Client: My target is the HicB-like antitoxin domain-containing protein from Hyphomicrobiales: MPSAPKKPPGHSWDVYFVYLEDGEDDSMQVEGCWTAEEAIAKARDALNAYAKSDDDKDQFEIVAVIRSDAEI

My starting minibinder is: MEEIKKAKITGINEKLKKSLNEQDKIIYEALESSEFVIEENSESVEKFEINGYTVEIYAEYKEDSITFKAIVKDKNGKIVKEFAQFIRLRKLQ

Computed backbone of the complex, before any changes:
Amino acid sequence: MPSAPKKPPGHSWDVYFVYLEDGEDDSMQVEGCWTAEEAIAKARDALNAYAKSDDDKDQFEIVAVIRSDAEI
Amino acid sequence: MEEIKKAKITGINEKLKKSLNEQDKIIYEALESSEFVIEENSESVEKFEINGYTVEIYAEYKEDSITFKAIVKDKNGKIVKEFAQFIRLRKLQ
Repeated sequence: MPSAPKKPPGHSWDVYFVYLEDGEDDSMQVEGCWTAEEAIAKARDALNAYAKSDDDKDQFEIVAVIRSDAEI
Repeated sequence: MEEIKKAKITGINEKLKKSLNEQDKIIYEALESSEFVIEENSESVEKFEINGYTVEIYAEYKEDSITFKAIVKDKNGKIVKEFAQFIRLRKLQ
């Protein structure tokens, strides 16, 4: 069994979202994803990790995701 | 008579556009000047060129949501950019 890869396979993604409370926008970078769907899932998990209750979960809306790693 | 719902895929969030690098801005601005129409319960694939890049659009309209994915290839066919936009359509506004 491999103990740990040095770098996860996949691409780097920038995920853009807005906070529903005040409409402020922000972004985060997610690594090691092959698809936009994977990147969104990781971003949702990261954002919801700060939720203190069920009422605080999903208080954001993901509006776009862009693959950010260089290919040239 | 059966109504076929259609949606236009226009616009990219203006605040998001201001956060993008120059290459991404060029692509988004070209997409904003274009109108893409997709029917409900449909998937579409469209291809066109912008500034020497080939842009492949994959869109899916299901229920009240549209997933819009763009893959940008250079003149050699190498993927140099990929992004997706998620649009929720509101029927009761």

How does it sit?

Consultant: All structures and binding effects here are model predictions, with no assay behind them. The binder's fourth strand pairs with a target strand, E82 and A84 hydrogen-bonding to the backbone of target R67 and V65. Binder F86 rests against target I40 and V65, while K15 and L16, in its first helix, touch target D25 and Y16.

Client: After A84M, does predicted binding go down?

Consultant: No, it goes up. Binder M84 keeps alanine's backbone bond to V65 and also reaches target helix residues A36 and E37, probably covering surface that alanine leaves open. Binder K69 gains a salt bridge to E37. This becomes the parent sequence.

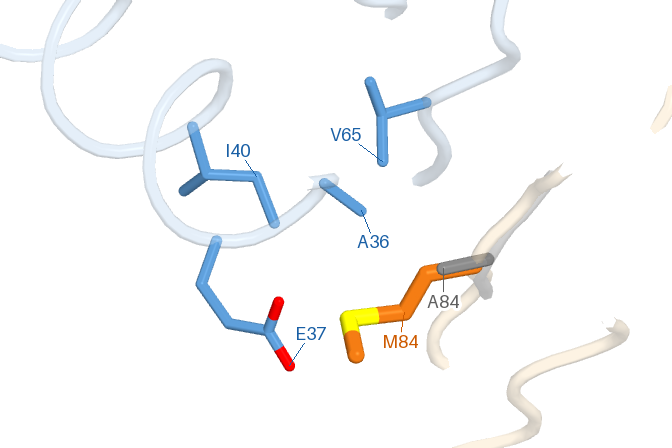
A84M beside target A36, E37, I40 and V65, with the old side chain gray, the new orange and the target blue. Throughout, dashed lines are the polar contacts of just the one model drawn; some don't hold up in repeat predictions, and the text doesn't count them.

Client: Tag the variant with K69I, I79V and R88I: better, worse or tie?

Consultant: Far worse, as predicted, with no reliable pose. In the parent, binder K69 and R88 form salt bridges with target E37 and E61, and I79 bonds to R67's backbone. Losing both charges may be responsible, but no change is isolated.

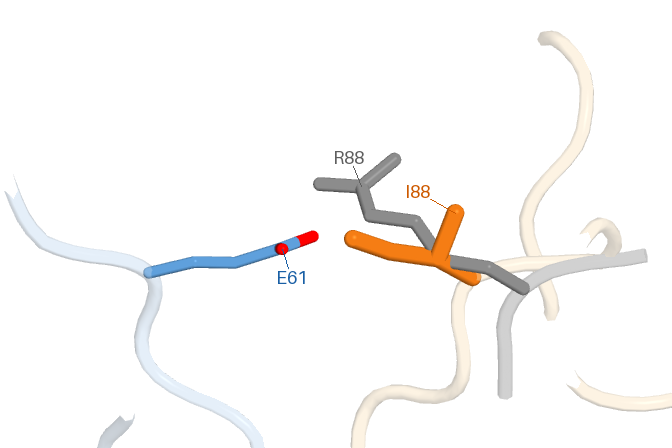
R88I near target E61, laid onto the parent's pose.

Client: Would E60Y with K69Y hurt how the binder sticks?

Consultant: Yes, it's predicted to hurt. Binder position 60 has no stable contact either way. Y69 gives up the E37 salt bridge, and M84 loses E37 too, which may explain the drop.

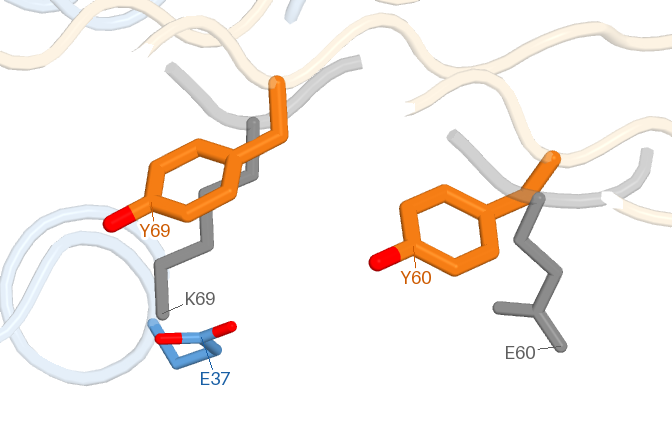
K69Y and E60Y, with target E37.

Client: Would N13S with D24L help or hurt?

Consultant: Help, in the model, and the pose shifts. Binder S13 keeps asparagine's hydrogen bond to target D25 and adds a backbone one. In the first helix, L24 meets target I66, where aspartate had no lasting contact; leucine plausibly suits that hydrophobic neighbor. Both changes enter the parent sequence, sharing the credit.

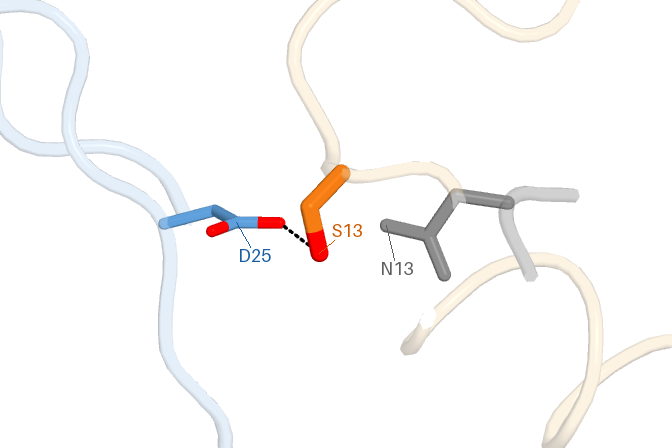
N13S beside target D25, with the old binder laid onto the new pose.

Client: Do Q23M, V80M and K81V sacrifice binding strength?

Consultant: Yes, predicted strength falls sharply. Binder position 23 loses target I66, and M80 only grazes I72, which valine sat against. V81 touches I66 but gives up lysine's contacts with A70 and I72, including a hydrogen bond. A loosened hold on that target loop may contribute.

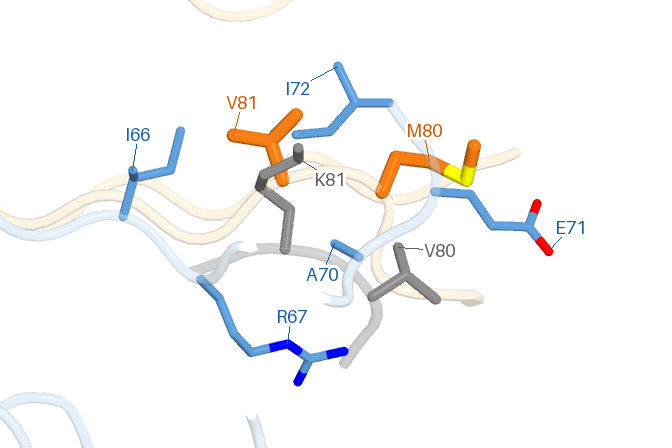
K81V and V80M near target I66, R67, A70, E71 and I72.

Client: After Q23R, does predicted binding go down?

Consultant: No, it stays level. Binder R23 keeps glutamine's contact with I66, adding a salt bridge to target D14 and hydrogen bonds to Y16 and R67's backbone. Those bring no clear gain, so the parent sequence stays.

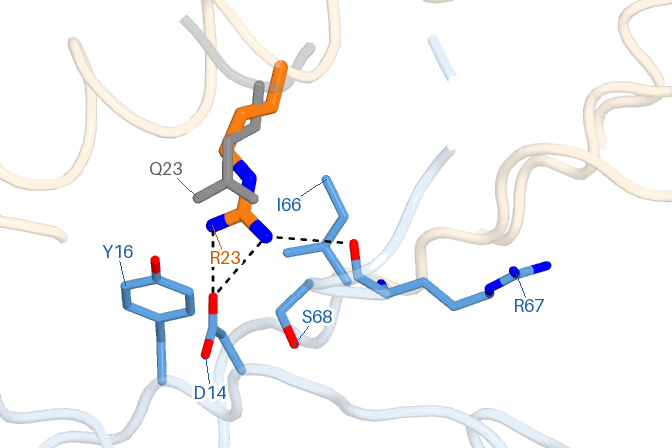
Q23R with target D14, Y16, I66, R67 and S68.

Client: Is K69R with F83A better, worse or a tie?

Consultant: Better, by prediction. Binder R69 doesn't hold lysine's E37 salt bridge here, and A83 still touches I66. Binder I12, L20 and V80 gain target V63, A64 and E71, respectively. Perhaps dropping the ring lets the surfaces settle together, though neither change is isolated. Both join the parent sequence.

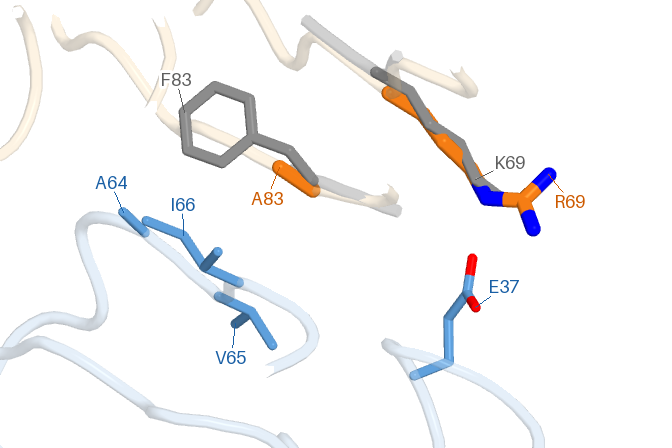
F83A and K69R with target E37, A64, V65 and I66.

Client: Would Q23R hurt on this parent?

Consultant: No, likely no real effect. Binder Q23 already bonds to Y16 and touches I66; arginine adds the D14 salt bridge. Exposed charge pairs often repay little beyond the cost of shedding water, which may apply here. It isn't kept.

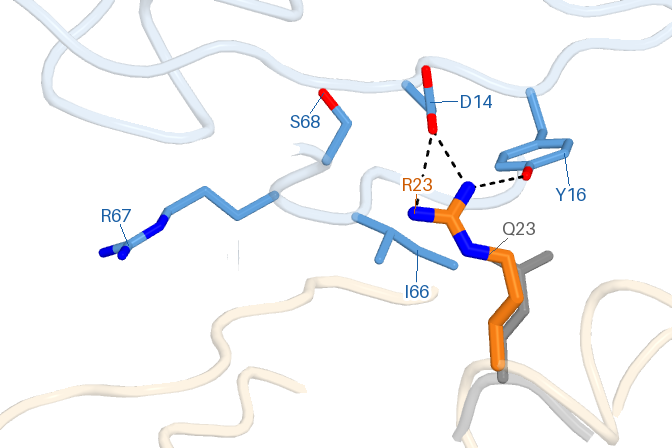
Q23R beside target D14, Y16, I66, R67 and S68.

Client: Would A83M help or hurt?

Consultant: Neither, really, in the model. Both side chains touch target I66, while binder L20 loses A64. Extra bulk seems to buy nothing, and alanine stays.

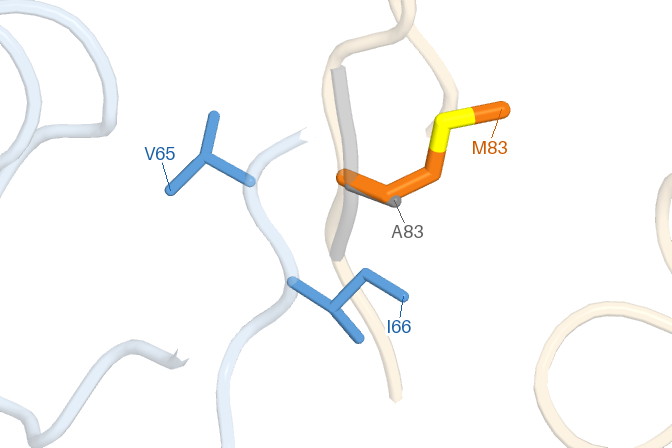
A83M beside target V65 and I66.

Client: Do L20W and I79E sacrifice strength?

Consultant: Yes, predicted strength drops. Binder W20 touches Y16 and A64 just as leucine does, and E79 loses a faint contact with R67. Binder I12 leaves V63 and Q23 loses its Y16 bond, so the large ring may disturb its neighbors, though E79 could contribute.

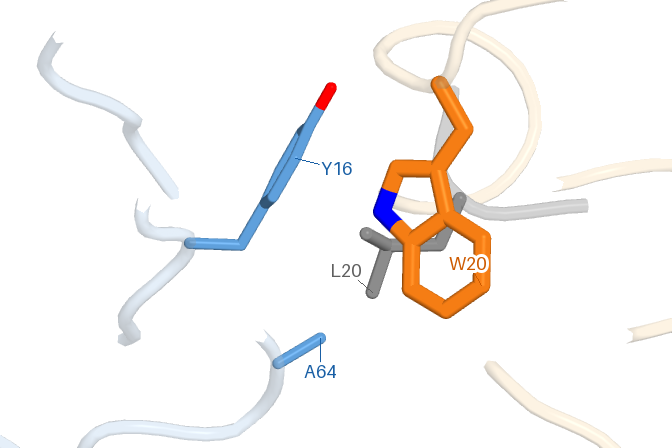
L20W with target Y16 and A64, the old binder laid onto the new pose.

Client: After I12V, does predicted binding go down?

Consultant: No, it holds level. In this binder loop, isoleucine rests on target V63, whereas the shorter valine only brushes V18, D25 and V63. The trim seems tolerated, but isn't adopted.

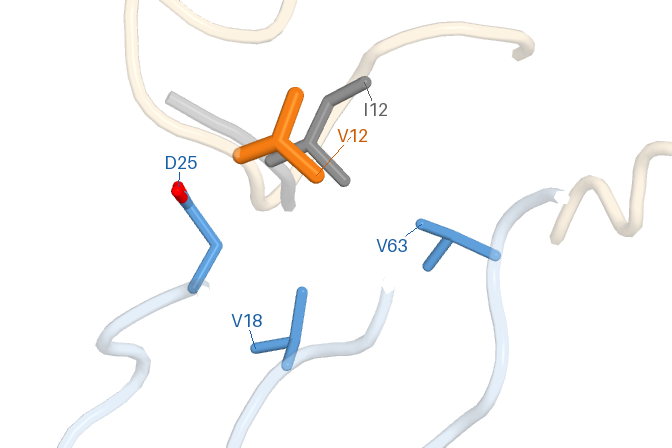
I12V near target V18, D25 and V63.

Client: How would you tag Y53I with K81L?

Consultant: Predicted far worse, with a shifted pose. Binder Y53, in the second strand, loses target I72. L81 keeps A70 but also loses I72, and its side chain cannot hydrogen-bond. Releasing I72 from both partners is a plausible cause.

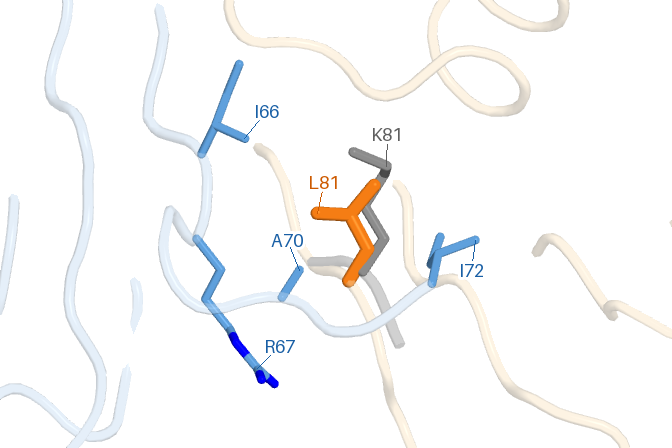
K81L near target I66, R67, A70 and I72.

Client: Would Q85K hurt?

Consultant: Yes, it's expected to. Either residue only skims target V63 and A64, and binder E82 loses its packing against R67. Charge may be unwelcome beside those nonpolar residues, but the contacts don't settle it.

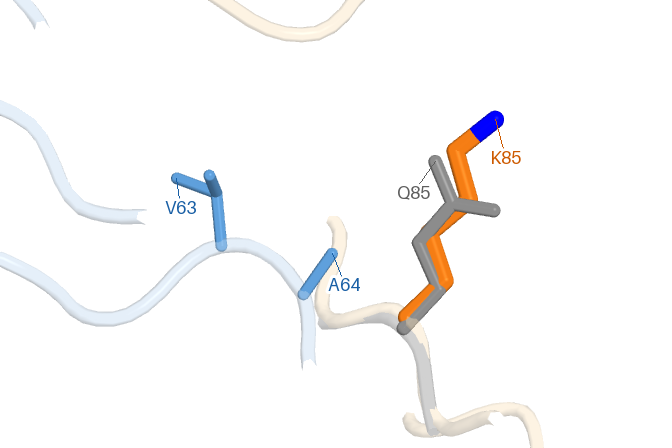
Q85K near target V63 and A64.

Client: Would I12V, D74N and Q85L help or hurt?

Consultant: Neither, by prediction. Binder V12 keeps V63, and loop position 74 has no stable contact either way. L85 sits more firmly against A64 than glutamine does, but L20 loses A64 and Y53 loses I72, perhaps offsetting that. The parent sequence stands.

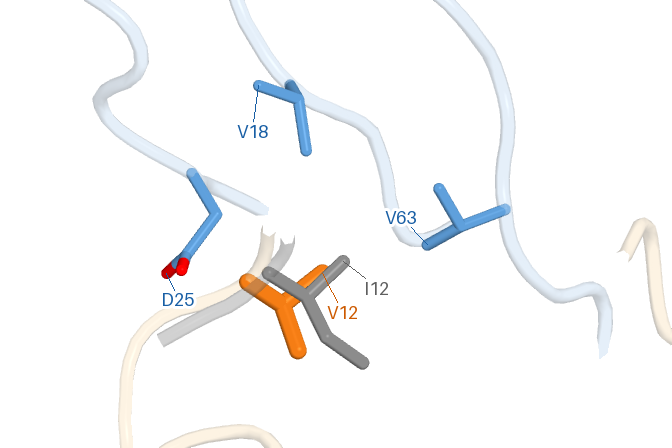
I12V with target V18, D25 and V63.

Client: Do S13N, K81D and F86Y sacrifice strength?

Consultant: Yes, heavily in the prediction, leaving no dependable pose. In the parent, binder S13 bonds to D25, K81 holds A70 and I72, and F86 lies against I40, I62 and V63. A reversed charge, or a hydroxyl in that hydrophobic patch, could be at fault; the changes can't be separated.

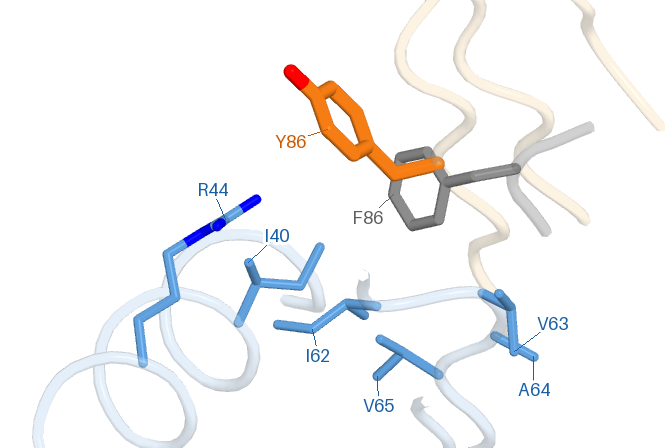
F86Y among target I40, R44, I62, V63, A64 and V65.

Client: After Q23R, K47I and Q85L, does predicted binding go down?

Consultant: No, it rises greatly. Binder R23 adds the D14 salt bridge while keeping Y16 and I66. Position 47, in the first strand, has no stable target contact before or after, and L85, like glutamine, only grazes V63 and A64. Binder I9 and I26 gain V63 and I72. Q23R alone is level, and these contacts don't explain so large a gain. All three changes are kept.

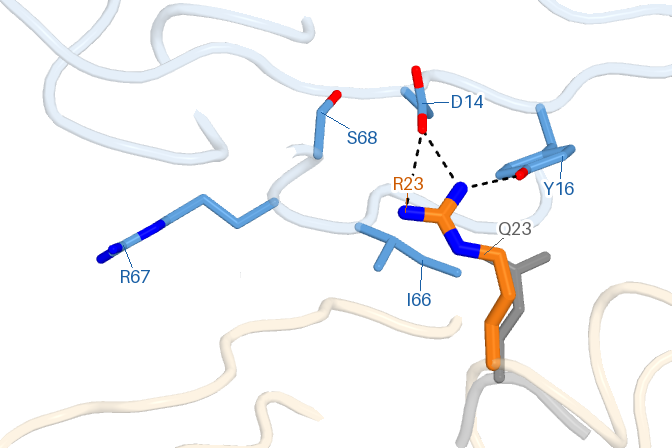
Q23R near target D14, Y16, I66, R67 and S68.

Client: Which design comes out best?

Consultant: That one, predicted far better than the start, with a confidently modelled interface. It carries N13S, Q23R, D24L, K47I, K69R, F83A, A84M and Q85L: MEEIKKAKITGISEKLKKSLNERLKIIYEALESSEFVIEENSESVEIFEINGYTVEIYAEYKEDSITFRAIVKDKNGKIVKEAMLFIRLRKLQ

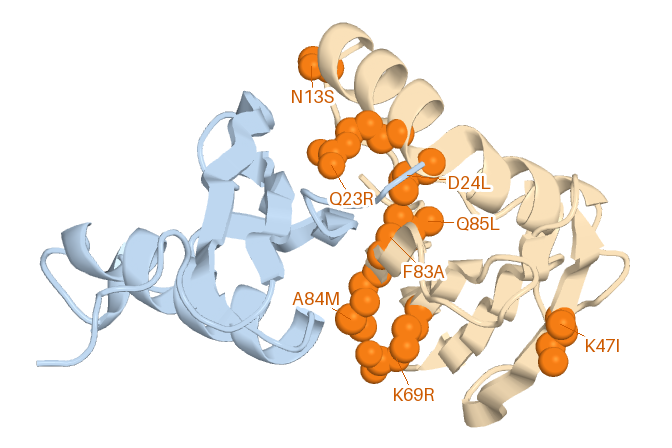
The final complex, target pale blue and binder pale orange, with changed side chains as orange spheres.

Client: What does this target want from a binder?

Consultant: The predictions favor backbone pairing through binder positions 80, 82, 84 and 86, with methionine at 84 reaching target A36 and phenylalanine at 86 covering I40, I62 and V63. They favor aliphatic side chains at binder 9, 12, 16, 20 and 24 over target V63, Y16, A64 and I66, and serine at 13 for D25. Alanine suffices at 83. Target I72 is held by binder I26, Y53, V80 and K81. In the final model, binder R23, R69, K78, E82 and R88 pair with target D14, E37, E71, R67 and E61, respectively, though an added salt bridge alone need not help.

The predictions argue against lysine at 85 and against replacing K81, since every variant doing so fares far worse, albeit alongside other changes. With the same caveat, avoid uncharged residues at 69 or 88, tryptophan at 20 and tyrosine at 86.